Scientist: What is the target, and where does the antibody sit on it?

Colleague: It is a bacterial 4-hydroxybenzoyl-CoA thioesterase. The antibody Fv covers a mostly helical site that mixes aspartates with hydrophobic side chains. All structures and binding effects here are computed, not measured.

Scientist: I'll number each chain sequentially, without an antibody numbering scheme.

The target is: MSLVVRKTIDIRFSEVDSMRVVWHGSYVKFLEDGRECFGDKFGLGYLDVAAQGLLIPIVDMKLSYKKSAKYGDKLVVETRFISSLAAKLIFEYTIYRKADMAVLVKAQTTQVFTDKEGQLLLCCPDFYIDWKSSVGILK

The starting antibody is: VH: QVQLVQSGAEVKKPGASVKVSCKGSGYALNGRTIHWVRQAPGQRLEWIGEIKLFDGKTKYNQKFKGRVTLTVDISASTAYMELSSLRSEDTAVYYCARALPGRLLYIWGQGTLVTVSS VL: DVVMTQSPLSLPVTPGEPASISCRSSQSLLDSGGRNRLNWYLQKPGQSPQLLIYGASRRLSGVPDRFSGSGSGTDFTLKISRVEAEDVGVYYCMQTLQIPLTFGQGTKVEIK

Predicted structure:
Amino acid sequence: MSLVVRKTIDIRFSEVDSMRVVWHGSYVKFLEDGRECFGDKFGLGYLDVAAQGLLIPIVDMKLSYKKSAKYGDKLVVETRFISSLAAKLIFEYTIYRKADMAVLVKAQTTQVFTDKEGQLLLCCPDFYIDWKSSVGILK
Amino acid sequence: QVQLVQSGAEVKKPGASVKVSCKGSGYALNGRTIHWVRQAPGQRLEWIGEIKLFDGKTKYNQKFKGRVTLTVDISASTAYMELSSLRSEDTAVYYCARALPGRLLYIWGQGTLVTVSS
Amino acid sequence: DVVMTQSPLSLPVTPGEPASISCRSSQSLLDSGGRNRLNWYLQKPGQSPQLLIYGASRRLSGVPDRFSGSGSGTDFTLKISRVEAEDVGVYYCMQTLQIPLTFGQGTKVEIK
């Protein structure tokens, strides 16, 4: 089973630069919107993880900018979970312009699990193993 | 923040059916598992079943075989439990609960008293 | 069905003193990954149950550290190191290994 969500983004004036194109840093916030949509849909949100006494900080992020978007465009953020045996949350993203589905940005993020004091968990927490089973990822 | 609000108390006669609603607010029910648990007066908690909102799959306590149906209306953020062929021993407070993975029932509705009397 | 048996069923305590509640299962609650599928709930008077402990020993975020769980397999214990007035209510253990999920009888903790 493939775990994918799509979130439509309306571009705000504050998200564009003086030439009316989306500033490259704004896309980082759109990735977060995608992860929030994913967590909400599949039950792996910050509040779900925090209830376990854990945090999920980002430790790696890459973006490849293919085409610009401008004020007035609607964007679709596609967020895909990438399964791994490691104690990590790996997401791949594709951001499209909604009007023509042109690919604007491709990205990947990696999160790890820490306790509330920032100590890294080296093994998958029980919560994460149970979550993978519940959504049909573990075989 | 996240709350589950259940429908009001009901009084039913033996043989009737009851449908209890459980509405989520704050964060939607979507992507979660909802469990139903009841508690008869002076008795322990008793698990009725679960429904996964992600795919609609259900699992039931066989004690209620054929009498219980769990459903969800995702657009209304509401889960439902319907119990048919009511008996006096079905008099209980019925709870819905939102689960974390691993069947951790961490957010509970306020409960719905169902009284079955002749 | 997995039968869960709690003792004592009634536990009057003096504030500030420790309390200990036992829960036994009719079969091992260890899953294939070696994890204990045992949770503890508190139902305060007039309230819905609230989750305290999961996996036999892990506190849910926001649960005071005076609550601790221990045990494995078939024998489990919930301890309250210093009982406070707000800890009054009925404590239930629950197994999540097999359907139907089953609860213990409850242990009523009261201030005496």
């Amino acid at each position: 089973m493939s775990l994918v969500v799509r979130k439509t983004i309306d571009i705000r004036f504050s998200e564009v630069d003086s030439m009316r194109v989306v500033w490259h840093g704004s896309y980082v916030k759109f990735l977060e919107d995608g992860r929030e949509c994913f967590g909400d849909k599949f039950g792996l949100g910050y509040l779900d993880v925090a209830a376990q006494g854990l945090l999920i900080p980002i430790v790696d992020m890459k973006l490849s900018y293919k085409k610009s978007a401008k004020y007035g465009d609607k964007l679709v953020v596609e967020t895909r979970f990438i399964s791994s045996l490691a104690a990590k949350l790996i997401f791949e993203y594709t951001i499209y312009r909604k009007a023509d589905m042109a690919v604007l940005v491709k990205a990947q993020t990696t999160q790890v699990f820490t306790d509330k004091e920032g100590q890294l968990l080296l093994c998958c927490p029980d919560f994460y193993i149970d979550w993978k089973s519940s959504v049909g990822i573990l075989k | 923040q996240v709350q589950l609000v259940q429908s009001g108390a009901e009084v039913k006669k033996p043989g009737a059916s009851v449908k209890v609603s459980c509405k989520g607010s704050g964060y939607a029910l979507n992507g979660r598992t909802i469990h139903w648990v009841r508690q008869a007066p002076g008795q322990r908690l008793e698990w009725i079943g679960e429904i996964k909102l992600f795919d609609g799959k259900t699992k039931y306590n066989q004690k209620f075989k054929g009498r219980v149906t769990l459903t969800v209306d995702i657009s209304a953020s509401t889960a439902y439990m319907e119990l048919s062929s009511l008996r006096s021993e079905d008099t209980a407070v019925y709870y819905c609960a939102r689960a974390l993975p691993g069947r951790l029932l961490y957010i509970w509705g306020q409960g719905t008293l169902v009284t079955v009397s002749s | 069905d997995v039968v869960m048996t709690q003792s004592p069923l009634s536990l009057p305590v003096t504030p500030g003193e420790p309390a200990s509640i036992s829960c036994r299962s009719s079969q091992s609650l260890l899953d294939s990954g070696g994890r204990n599928r045992l949770n503890w709930y508190l139902q305060k008077p007039g309230q819905s149950p609230q989750l305290l402990i999961y996996g036999a020993s892990r506190r849910l975020s926001g649960v005071p550290d005076r609550f601790s769980g221990s045990g494995s397999g078939t024998d489990f214990t919930l301890k309250i190191s210093r009982v406070e007035a707000e800890d009054v209510g009925v404590y239930y253990c629950m197994q999540t290994l097999q359907i139907p999920l089953t609860f213990g009888q409850g242990t009523k903790v009261e201030i005496k």

What does light-chain G33R, in CDR-L1, do?

Colleague: It ranks better than the start and becomes the current lead. Glycine has no lasting contact, whereas arginine lies against target I129, so its longer reach probably adds useful packing.

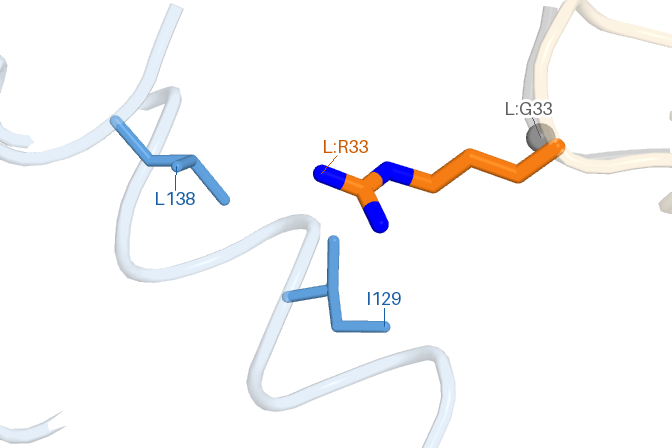
Light-chain G33R is shown with the old residue gray, the new one orange, and target I129 and L138 blue. Only one of the repeated predictions is pictured each time, with dashes for its possible hydrogen bonds; only those that persist from model to model count as bonds in the text.

Scientist: And light-chain R35Y, in the same loop?

Colleague: Computed binding goes down sharply. The arginine hydrogen-bonds to the backbone of target D126 and forms salt bridges with D126 and D130. The mutant cannot be placed reliably, but neutral tyrosine presumably suits this acidic patch poorly.

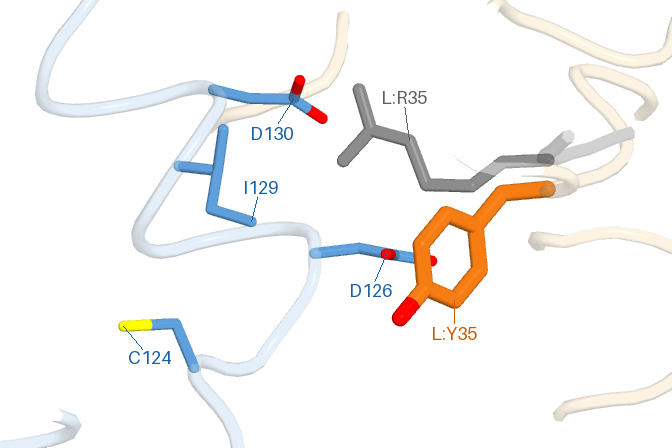
Light-chain R35Y is shown with target D126, I129 and D130.

Scientist: What about heavy-chain G31E in CDR-H1 with F54V in CDR-H2?

Colleague: That pair is predicted to be very damaging. In the current lead, the glycine makes backbone hydrogen bonds with target K41 and G43, and the phenylalanine rests on target V135. The mutant has no dependable structure. Glutamate might crowd the close backbone approach, or valine might fall short of its partner.

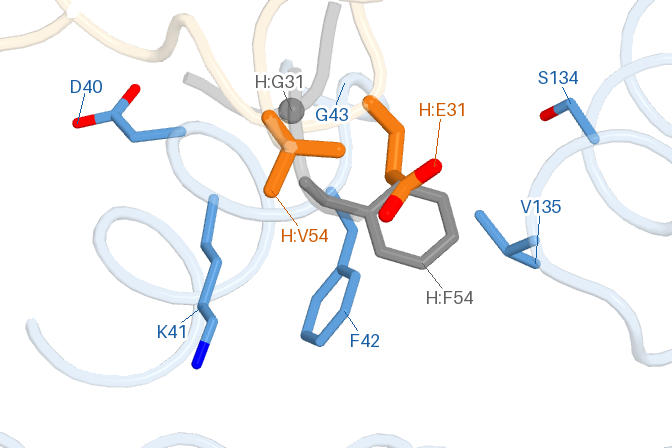
Heavy-chain G31E and F54V appear with target K41, F42, G43 and V135.

Scientist: Suppose heavy-chain G31K is paired with L100F, in CDR-H3.

Colleague: This ranks far worse. Besides replacing that glycine, it puts a ring where leucine fits against target D48 and A51. Extra bulk could interfere at either position, though the mutant's arrangement is too uncertain to tell.

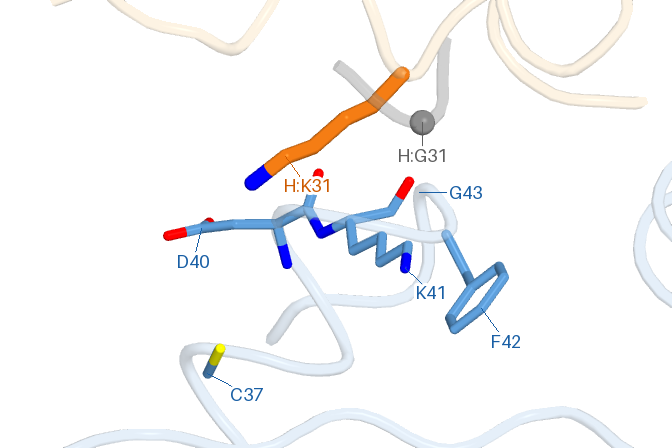
Heavy-chain G31K appears with target D40, K41, F42 and G43.

Scientist: How does heavy-chain L104E in CDR-H3 fare with light-chain Y54R in the framework?

Colleague: It is predicted to be tolerated, ranking about level, so the current lead stays. Arginine keeps the tyrosine's hydrogen bond to target Q52. The leucine only grazes Q52, while glutamate sits near the like-charged target D130, and heavy-chain G31 loses its bond to target G43. The contacts don't explain why these apparent drawbacks cost so little.

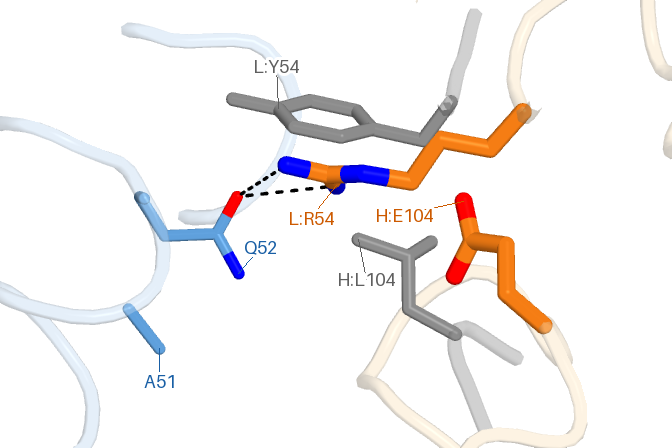
Light-chain Y54R and heavy-chain L104E are drawn with target A51 and Q52.

Scientist: And heavy-chain R32L in CDR-H1 with light-chain L60F in CDR-L2?

Colleague: Computed binding goes up greatly, and both substitutions join the current lead. Leucine keeps the arginine's packing against target G43 but gives up hydrogen bonds to the G39 and D40 backbone and a salt bridge to D48. Phenylalanine settles against target A51, which the old light-chain leucine scarcely reaches, while light-chain Y54 loses its bond to target Q52. Nonpolar packing may outweigh polar contacts that are costly to strip of water, but neither substitution can take the credit alone.

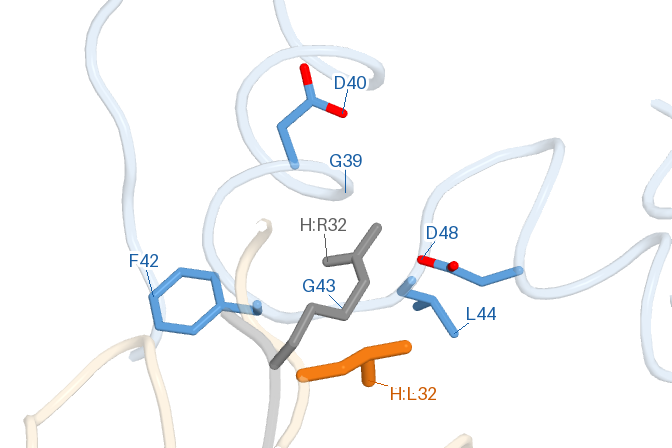
Heavy-chain R32L is drawn with target G39, D40, G43 and D48.

Scientist: What happens with heavy-chain P101M, in CDR-H3?

Colleague: It ranks far below the current lead. Proline nestles against target F127, D130 and W131. No trustworthy placement emerges for methionine, so I can only infer that the compact ring fits this aromatic surface, or holds the loop in shape, better than a flexible chain.

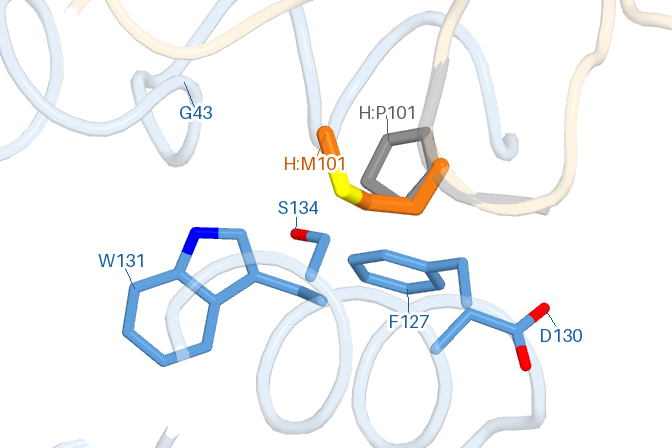
Heavy-chain P101M is shown with target F127, D130 and W131.

Scientist: And heavy-chain L100Q with G102R, on either side of that proline?

Colleague: Together they are predicted to be severely damaging. The leucine lies against target D48, A51 and Q52, and the glycine just brushes D130. The mutant's binding geometry is unresolved. Glutamine may weaken the packing, or arginine may lack room despite the nearby negative charge.

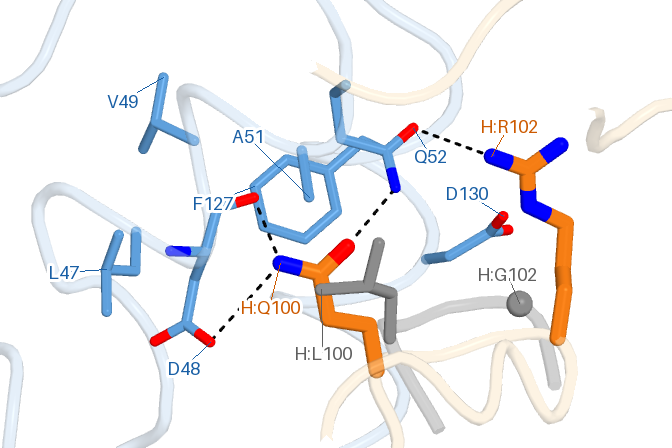
Heavy-chain L100Q and G102R appear with target D48, A51, Q52 and D130.

Scientist: What about heavy-chain R98N with G102L, also in CDR-H3?

Colleague: Computed binding drops steeply. Asparagine cannot reproduce the arginine's salt bridge to target D48, and leucine adds bulk where glycine skims target D130. Either could be responsible, and there is no reliable mutant complex to consult.

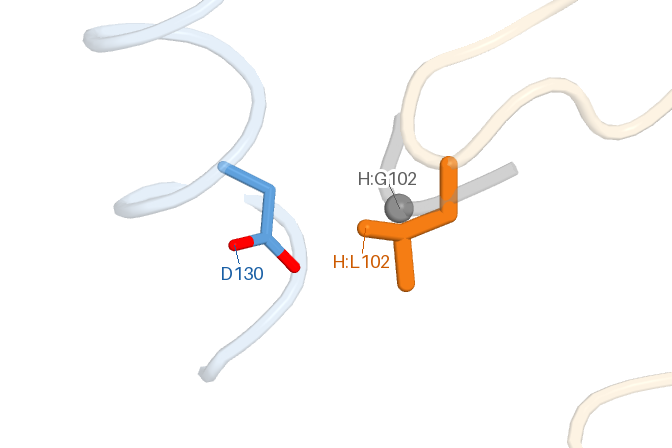
Heavy-chain G102L is drawn with target D130.

Scientist: How do light-chain R35F and Y54I do together?

Colleague: They rank worse. Phenylalanine still leans on target D126 but loses the hydrogen bond and salt bridges, and isoleucine loses the tyrosine's faint contact with target Q52. Elsewhere, light-chain R58 trades its salt bridge with target D126 for a hydrogen bond to Q52, light-chain R33 pairs with target D130, and heavy-chain Y27 meets target L47. Those gains apparently fail to cover the losses.

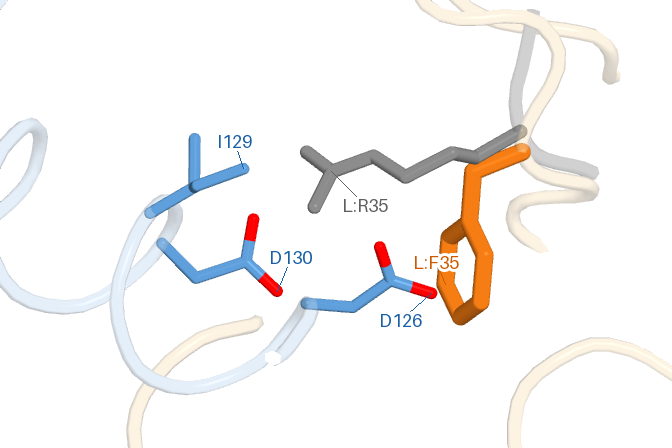
Light-chain R35F appears with target D126, I129 and D130.

Scientist: And heavy-chain G31H with light-chain S61G, in CDR-L2?

Colleague: That mutant ranks much worse. Histidine only brushes target K41 and F42, and the backbone hydrogen bond that heavy-chain G31 now makes with target D40 disappears. Heavy-chain N30 and F54 also lose their packing on target D40 and F42, respectively. The new light-chain glycine gains a backbone bond to target A51, which serine hardly touches, but the disturbance around CDR-H1 seems to dominate.

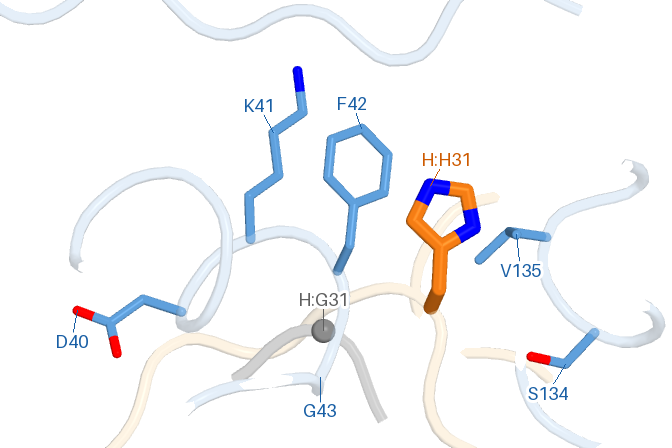
Heavy-chain G31H is shown with target D40, K41 and F42.

Scientist: What does heavy-chain L32R do alongside K57S, in CDR-H2?

Colleague: Computed binding goes down. Arginine regains its salt bridge to target D48 and hydrogen-bonds to the backbone of G43, where leucine simply packs. Neither lysine nor serine at heavy-chain position 57 holds a steady contact. That suggests leucine is preferable at position 32, although an indirect effect of K57S remains possible.

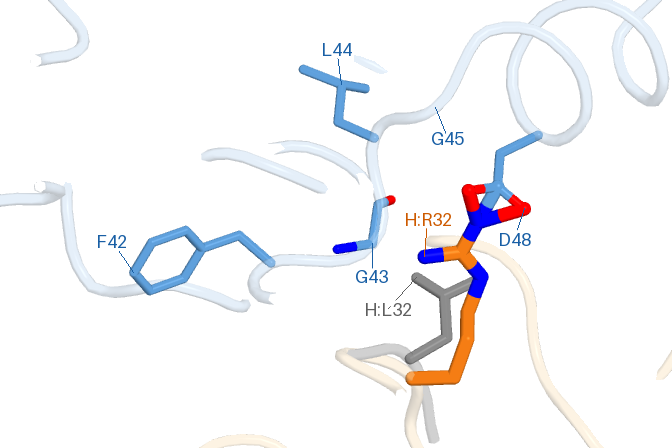
Heavy-chain L32R is drawn with target G43 and D48.

Scientist: And heavy-chain G102N with light-chain R35I?

Colleague: The combination is predicted to be damaging. Asparagine sits more closely against target D130 than glycine does, and light-chain R33 picks up a salt bridge there. Isoleucine keeps the packing on target D126 but none of the replaced arginine's polar bonds, which plausibly matters more.

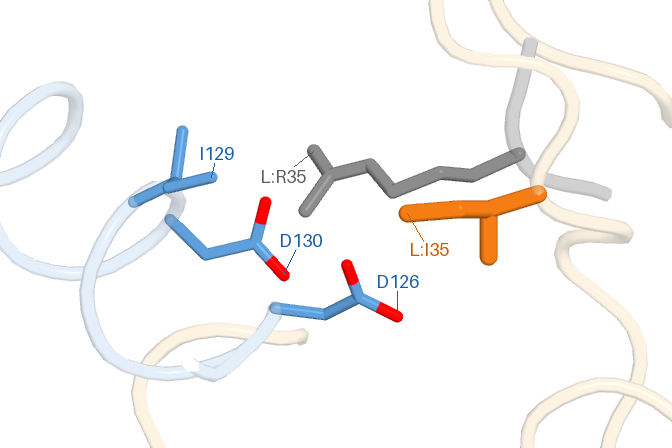
Light-chain R35I appears with target D126, I129 and D130.

Scientist: What about heavy-chain G31Y with light-chain R35N?

Colleague: It ranks far worse. Tyrosine may obstruct the glycine's backbone approach to target D40, and asparagine lacks the charge to pair with target D126 and D130. Both are inferences, since the mutant finds no convincing position on the target.

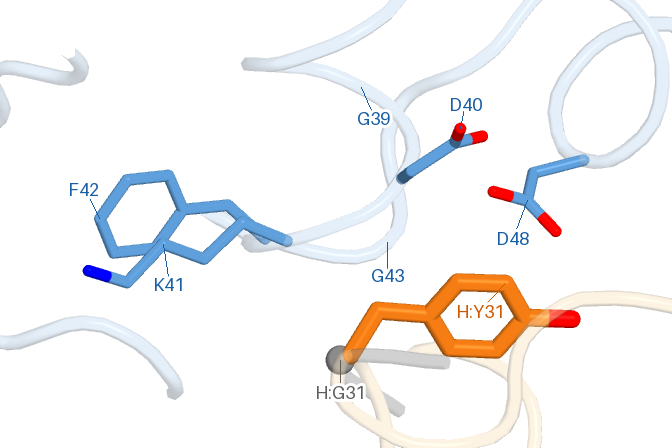
Heavy-chain G31Y is shown with target D40, K41, F42 and G43.

Scientist: And heavy-chain K52R, in CDR-H2, with light-chain F60S?

Colleague: This is predicted to be advantageous, and it becomes the current lead. Arginine keeps the lysine's hydrogen bond to the backbone of target S134, while serine gives up the phenylalanine's contact with target A51. These contacts don't account for the gain, though the ring appears dispensable in this setting.

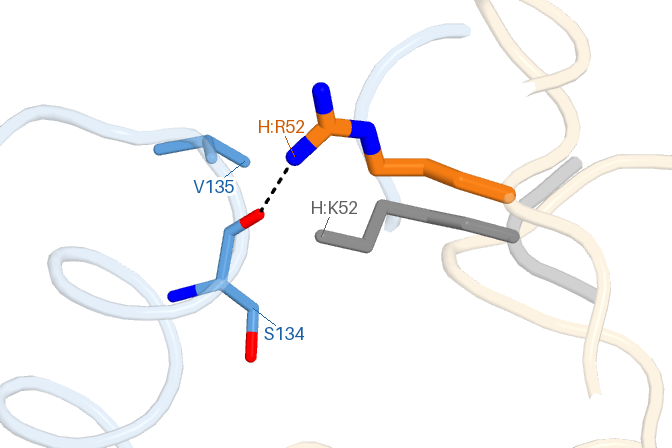
Heavy-chain K52R is drawn with target S134 and V135.

Scientist: Which design comes out best overall?

Colleague: The one carrying heavy-chain R32L and K52R with light-chain G33R and L60S, relative to the start. It ranks far better than the starting antibody, and its interface is predicted with moderate confidence.

Its sequence is: VH: QVQLVQSGAEVKKPGASVKVSCKGSGYALNGLTIHWVRQAPGQRLEWIGEIRLFDGKTKYNQKFKGRVTLTVDISASTAYMELSSLRSEDTAVYYCARALPGRLLYIWGQGTLVTVSS VL: DVVMTQSPLSLPVTPGEPASISCRSSQSLLDSRGRNRLNWYLQKPGQSPQLLIYGASRRSSGVPDRFSGSGSGTDFTLKISRVEAEDVGVYYCMQTLQIPLTFGQGTKVEIK

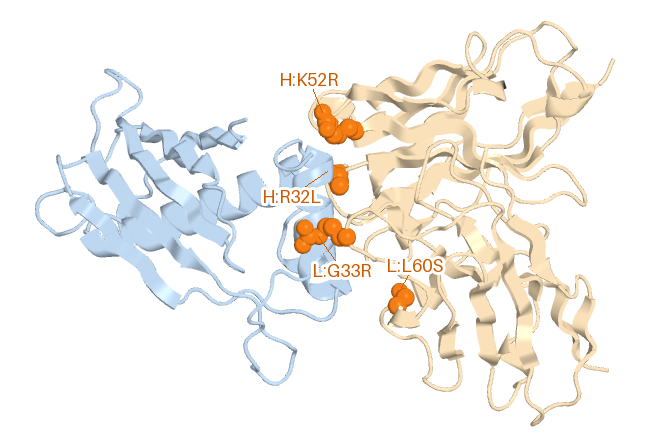
The whole final complex shows the target in pale blue and the antibody in pale orange, with side chains that differ from the start as orange spheres.

Scientist: So what does this target want from a binder?

Colleague: The predictions favor well-placed arginines facing its aspartates: light-chain R35 at target D126 and D130, light-chain R37 at D130, and heavy-chain R98 at target D48. They also favor close packing, with heavy-chain P101 against target F127 and W131, heavy-chain L100 and Y106 against target A51, and the aromatic heavy-chain F54 against target K41, F42 and V135. A long side chain at light-chain position 33 reaches target I129, while heavy-chain L32 packs against target S134 in the final design and heavy-chain R52 bonds to its backbone. Glycine seems best at heavy-chain position 31, where the backbone meets target D40.

The predictions argue against neutral replacements for light-chain R35 and against methionine in place of heavy-chain P101. Added bulk at heavy-chain G31 or G102 also looks unfavorable, though that evidence comes only from paired substitutions. And as heavy-chain position 32 suggests, an extra salt bridge need not improve computed binding.